A tyrosine on one of the target's helices, with a ring that can both bury greasy side chains and make a hydrogen bond, marks this site on a DUF1311 domain-containing protein from Undibacterium. Every structure and outcome here comes from computation, not measurement.

Target sequence: MTALLTFISGAALAATSNADCSDRKNTIDITNCMMEKLDAKEVKLRKYLAAAQKQEKQTGGNDEELIETQKIWENYMRKHCGYLYSREPGSARYTESAECQLRLYDERIKEIWLAYLTYSDSTPPVLPDPKD

Starting minibinder: MTEEELFEKAYKIALRYLRPIPLPMGARGLSDEELFEGLLKKISEEEIQEAIDDVIRMLEEAENQ

The binder starts with its first and fourth helices against the target, and the fourth touches that tyrosine, Tyr94. Each variant is made from, and compared with, the best design so far, called the incumbent. All edits are in the binder.

Problem: Suppose someone swaps in R16D and A51I. Is that a predicted upgrade for binding?

Solution: No, a large downgrade, with no reliable docking. In the first helix, Arg16 lies against the target's Met35, hydrogen-bonds to its backbone and forms a salt bridge with the target's Asp39. Aspartate would turn that attraction into repulsion. Isoleucine may also crowd the target's Tyr94, which Ala51 touches from the fourth helix, so either edit could be responsible.

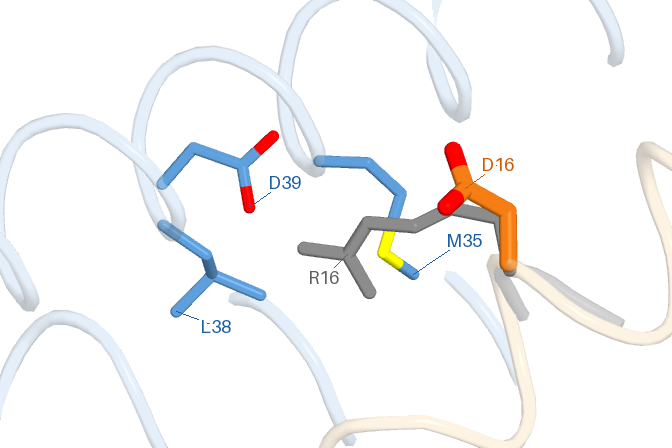
R16D near the target's Met35, Leu38 and Asp39, with the old side chain gray, the new one orange and target residues blue. The close-ups each come from a single predicted structure, whose polar contacts are dashed; the text follows the consensus of the predictions, so the two can differ.

Problem: Do I13S and Q65D raise, lower or preserve predicted binding?

Solution: They raise it, and both carry forward. First-helix Ile13 rests on the target's Ile28, whereas serine only grazes the target's Asn32. At the binder's tail, aspartate gives up the faint contacts of Gln65. Elsewhere, binder Tyr17, Ile21 and Met25 gain contact with the target's Asn32, Tyr85 and Glu74, respectively, while binder Met58 leaves the target's Tyr94. The benefit may be indirect and cannot be assigned to one edit.

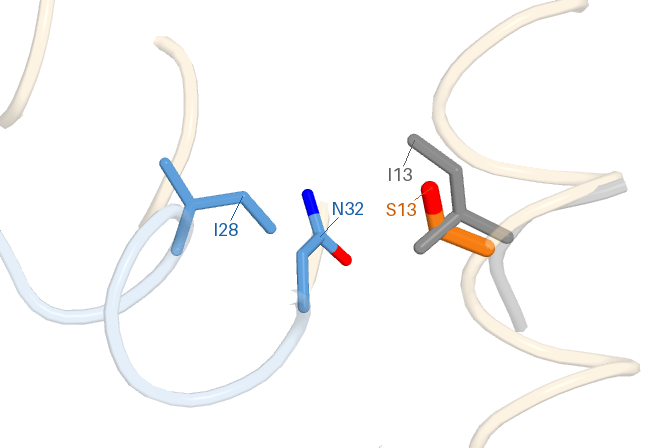
I13S beside the target's Ile28 and Asn32.

Problem: Is the variant with Y17S, R19Q and P20E expected to bind worse?

Solution: Yes, far worse, with no dependable placement. Binder Tyr17 nestles among the target's Ile28, Thr31, Met35 and Tyr94 and hydrogen-bonds to its Asn32, a space serine cannot fill. Further along the first helix, Arg19 pairs with the target's Asp39 and Pro20 meets its Gln101. Ring, positive charge and proline go together, so their costs cannot be separated.

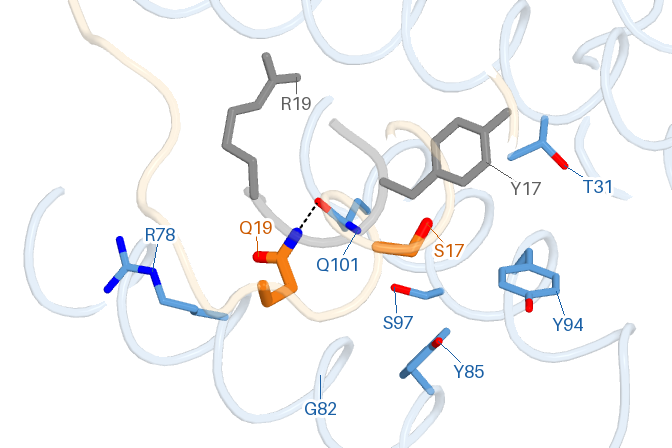
Y17S and R19Q, with target residues including Thr31, Tyr85 and Tyr94.

Problem: What is the predicted binding outcome of R16K with P22K?

Solution: A large reduction, and the docking becomes uncertain. Lysine keeps the charge of binder Arg16 but lacks the flat, branched tip that may suit the target's Met35 and Asp39. Binder Pro22, late in the first helix, skims the target's Arg78, which a lysine might repel. Neither explanation is tested separately.

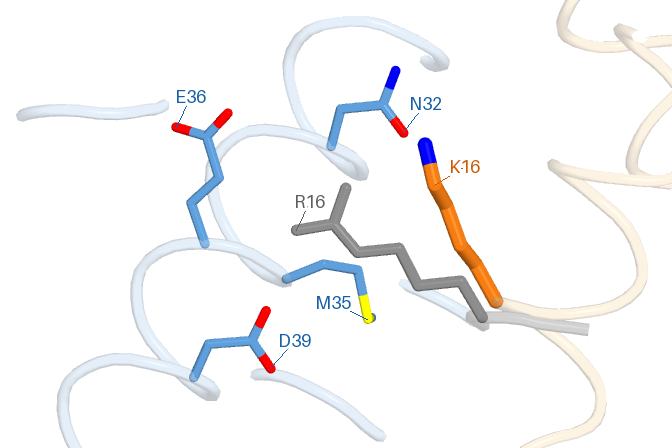
R16K laid onto the earlier design's pose, near the target's Asn32, Met35, Glu36 and Asp39.

Problem: Is the R19K variant predicted to bind better than the incumbent, worse or the same?

Solution: Far worse, with no trustworthy binding position. Binder Arg19 forms a salt bridge with the target's Asp39, and lysine is also positive. Since this edit stands alone, charge appears insufficient: arginine's longer reach and ability to donate paired hydrogen bonds probably matter.

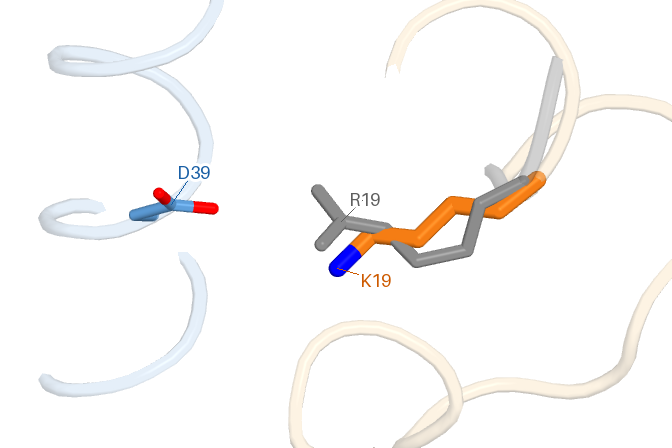
R19K with the target's Asp39.

Problem: Are S13D and Y17H tolerated without loss of predicted affinity?

Solution: No, much of it is lost, and no clear complex emerges. Histidine is smaller and more polar than binder Tyr17, so it may cover the target's Ile28, Met35 and Tyr94 poorly. Aspartate also adds a charge where binder Ser13 brushes the target's Asn32, and could share the blame.

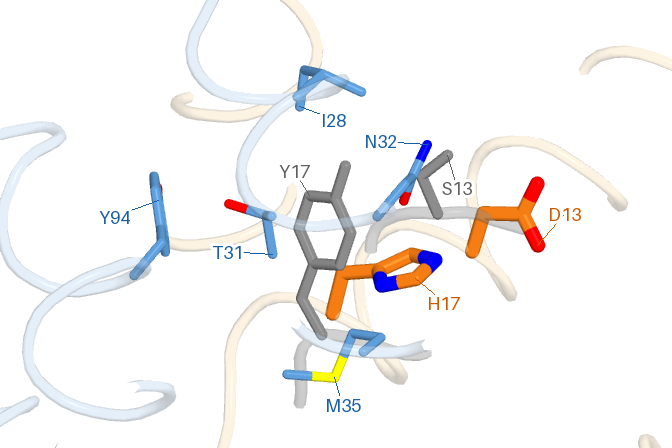
Y17H and S13D by the target's Ile28, Thr31, Asn32, Met35 and Tyr94.

Problem: Suppose P20I and L23I go in together. Is that a predicted upgrade?

Solution: No, a steep downgrade, without a settled docking. Binder Pro20 sits against the target's Gln101, while Leu23, in the following loop, only grazes the target's Arg78. Isoleucine branches close to the backbone and lacks proline's ring, so these edits may reshape the end of the first helix. The few contacts alone do not explain the drop.

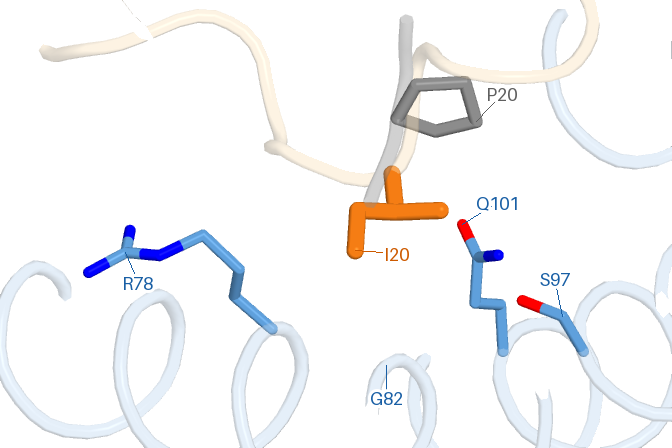
P20I near the target's Arg78, Gly82, Ser97 and Gln101.

Problem: Do R19K, P24K and R28L raise, lower or preserve expected binding?

Solution: They lower it sharply, leaving the placement unresolved. Arg28, in the binder's second helix, forms salt bridges with the target's Asp39 and Glu42, which leucine cannot do. Pro24, in the binder's loop, lightly touches the target's Glu74 and Arg78. R19K is already very costly alone, so this variant says little about the other two edits.

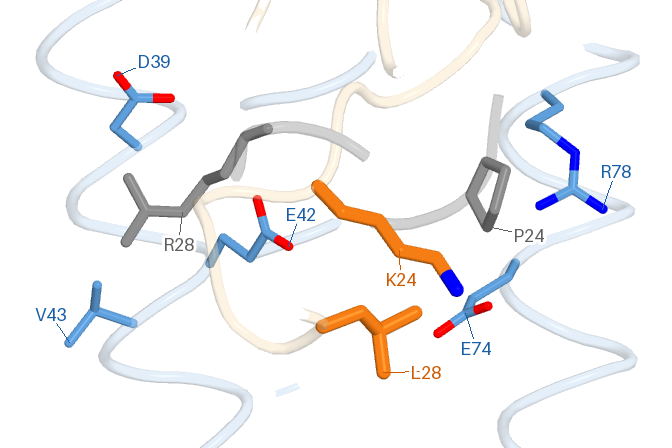
R28L and P24K laid onto the earlier design's pose, with the target's Asp39, Glu42, Glu74 and Arg78.

Problem: Is the L23E variant expected to bind worse?

Solution: Yes, worse, and the binder shifts on the target. Like the leucine it replaces, glutamate skims the target's Arg78. It also grazes the target's Arg46 and Glu74 but forms no salt bridge. Binder Ile21 trades the target's Tyr85 for Tyr105, and binder Tyr17 and Met25 each lose a contact. Despite gains elsewhere, the new fit seems poorer.

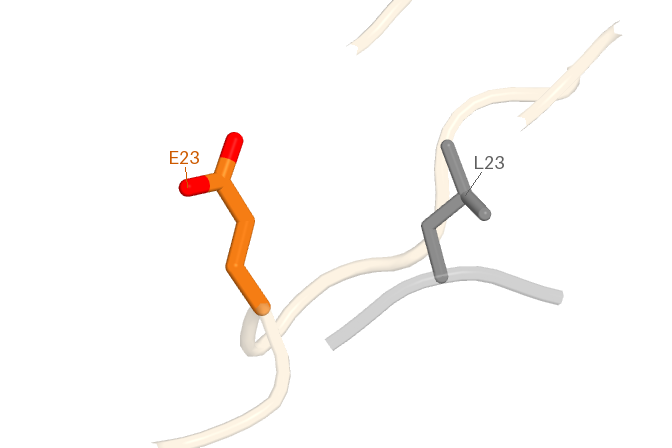
L23E, with the old binder laid onto the new pose and no target residue close enough to be drawn.

Problem: What does L18F do to predicted binding?

Solution: It causes a large reduction, with no reliable docking. First-helix Leu18 makes only glancing contact with the target's Tyr85, too little to explain the result. The wider, stiffer phenylalanine may crowd the interface or disturb the binder's own core.

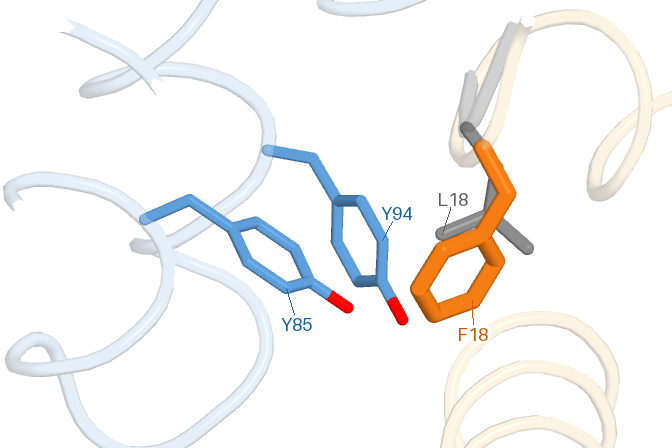
L18F laid onto the earlier design's pose, beside the target's Tyr85 and Tyr94.

Problem: Is the variant with Y17M, M25A and R28S predicted to be better, worse or the same?

Solution: Far worse, and its position on the target is unclear. Methionine is hydrophobic but lacks the flat face of binder Tyr17. In the second helix, alanine cannot match the reach of Met25 to the target's Glu42, Leu45, Glu74 and Tyr105, and serine cannot make the salt bridges of Arg28. No one edit can be singled out.

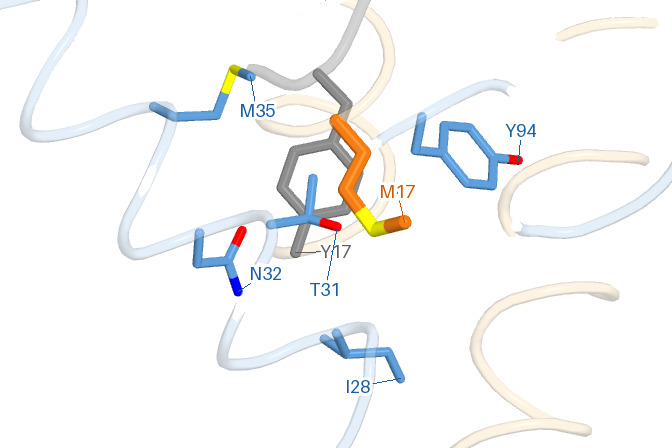
Y17M with the target's Ile28, Thr31, Asn32, Met35 and Tyr94.

Problem: Is D54E tolerated without loss of computed affinity?

Solution: No, the loss is large, and no dependable complex appears. From the binder's fourth helix, Asp54 lies against the target's Tyr94 and hydrogen-bonds to it. Glutamate has the same charge but an extra methylene, which probably carries the acid group beyond its best position.

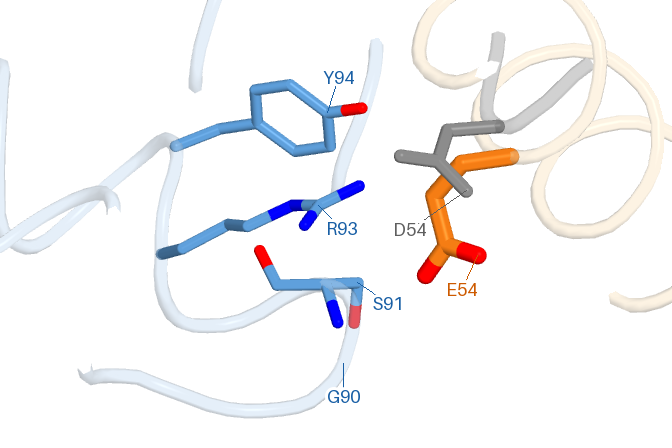
D54E near the target's Gly90, Ser91, Arg93 and Tyr94.

Problem: Suppose someone swaps in P22S. Is that a predicted upgrade?

Solution: Yes, an upgrade, and it joins the incumbent. Serine only brushes the target's Arg78, as proline does, so the change shows up nearby. Binder Leu18 settles onto the target's Tyr85, binder Ile21 reaches its Cys81, and binder Arg19 switches from its Asp39 to its Glu42. Binder Arg28 and Ala51 each lose a contact. Replacing this proline may let the end of the helix seat better.

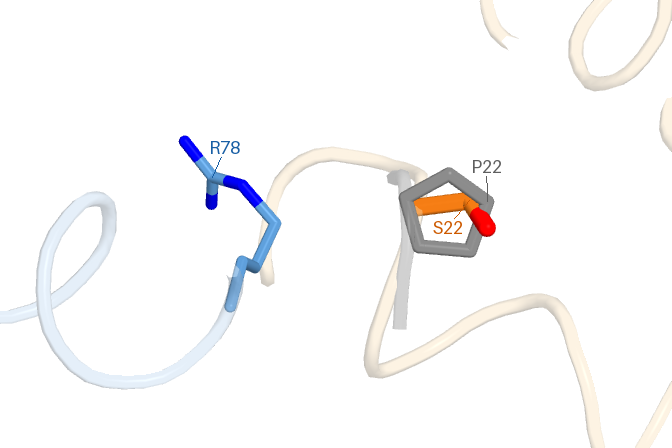
P22S beside the target's Arg78.

Problem: Do I21L, S22Y and M25A raise, lower or preserve predicted binding?

Solution: They raise it, and all three are kept. Like Ile21, binder Leu21 contacts the target's Cys81, Tyr85 and Gln101, though it misses Gly82. Binder Tyr22 skims the target's Arg78 and Tyr85. Binder Ala25 keeps the target's Glu42 but gives up its Leu45 and Tyr105, and binder Arg28 again lies against the target's Asp39. These contacts do not clearly explain the gain, but they suggest that methionine is dispensable in this setting.

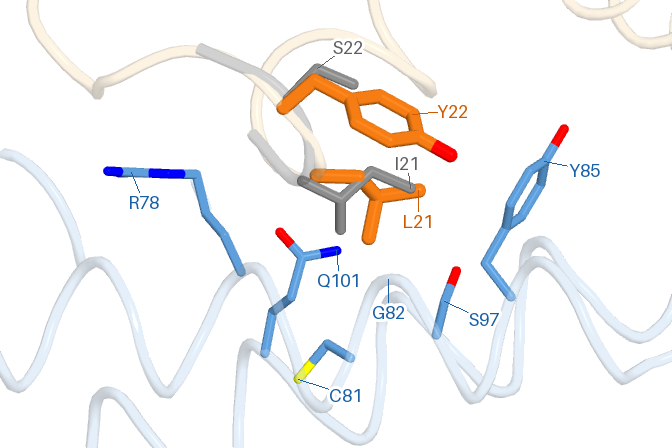
I21L and S22Y, with target residues including Arg78, Cys81, Tyr85 and Gln101.

Problem: Is the variant with R19H, L21W and A62D expected to bind worse?

Solution: Yes, far worse. Binder His19 finds no steady partner, so the salt bridge to the target's Glu42 disappears. Binder Trp21 adds contacts with the target's Gly82 and Ser97, and fourth-helix Asp62 touches the target's Asn26 as alanine does. New polar links form elsewhere, but binder Pro20, Ala25 and Arg28 lose contacts. Losing Arg19 is a plausible cause, given R19K, although tryptophan's bulk may contribute.

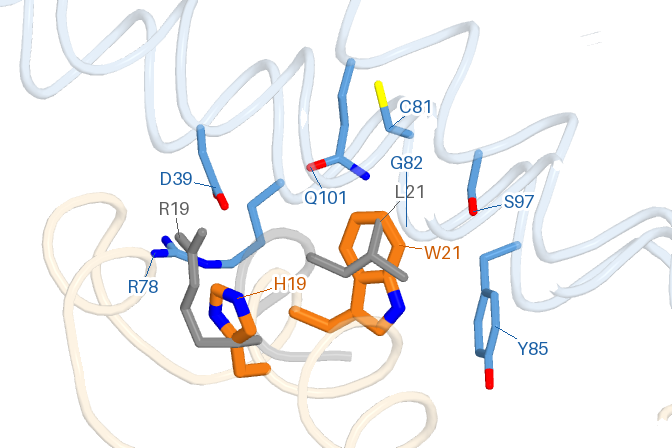
L21W and R19H, with target residues including Asp39, Cys81, Tyr85 and Gln101.

Problem: What is the predicted binding outcome of Y17F?

Solution: No meaningful shift, so the incumbent keeps tyrosine. Phenylalanine occupies the same space among the target's Ile28, Thr31, Met35 and Tyr94, and touches its Asn32 without the hydrogen bond. Binder Leu21 also loses the target's Gln101. The ring apparently matters more than the hydroxyl.

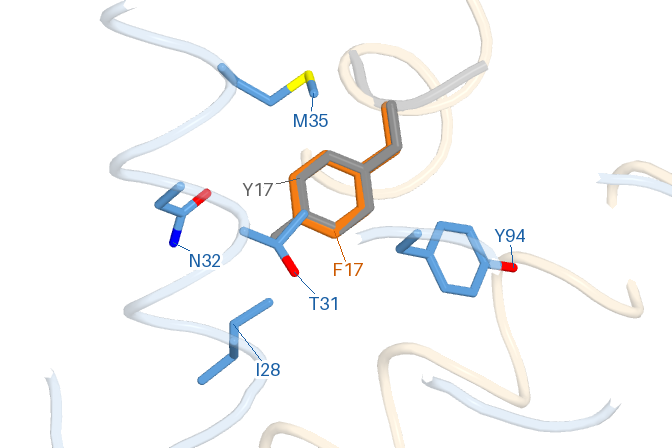
Y17F among the target's Ile28, Thr31, Asn32, Met35 and Tyr94.

Problem: Is the variant with Y17Q, L23W and P24Q predicted to be better, worse or the same?

Solution: Far worse, with no convincing docking. Glutamine puts a flexible polar group where the ring of binder Tyr17 covers a largely hydrophobic patch. Binder Leu23 and Pro24 only graze the target's Arg78, but replacing them could alter the loop, so the ring's loss is a likely rather than proven cause.

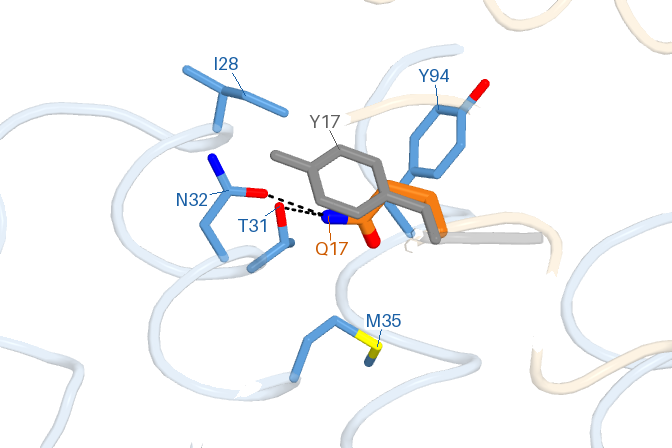
Y17Q with the target's Ile28, Thr31, Asn32, Met35 and Tyr94.

The best design overall carries I13S, I21L, P22Y, M25A and Q65D. It is predicted to bind far better than the start, with a confidently modelled interface.

Final sequence: MTEEELFEKAYKSALRYLRPLYLPAGARGLSDEELFEGLLKKISEEEIQEAIDDVIRMLEEAEND

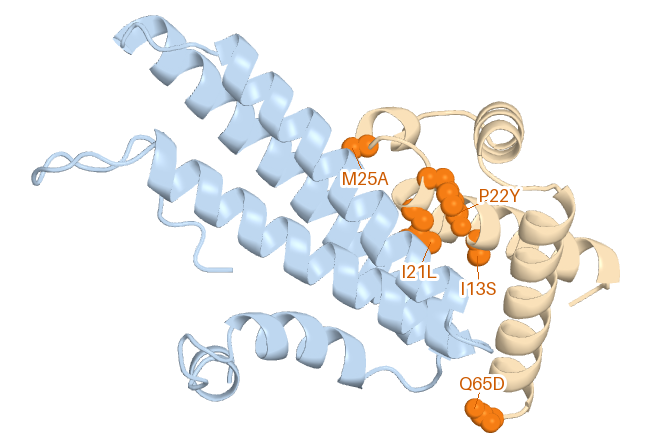
The final complex, with the target pale blue, the binder pale orange and side chains that differ from the start as orange spheres.

For this target, the predictions favor tyrosine or phenylalanine at binder position 17, against the target's Ile28, Thr31, Met35 and Tyr94. They favor arginine at binder position 19, which with binder Arg16 and Arg28 faces the target's acidic Glu36, Asp39 and Glu42. Binder Leu18 and Leu21 supply medium-sized hydrophobic side chains for the target's Tyr85, beside binder Pro20 on the target's Leu38 and Gln101. In the fourth helix, the short Asp54 holds the target's Tyr94 and joins Glu50 in pairing with the target's Arg93, while Met58 and Leu59 cover the target's Ile28. Serine or tyrosine suits binder position 22, and small residues suffice at 13 and 25.

The predictions argue against lysine at binder position 19, phenylalanine at 18 and glutamate at 23 or 54, each costly alone. Replacing binder Arg16, Pro20, Arg28 or the six-membered ring at 17 also looks risky, though that evidence comes only from combined edits.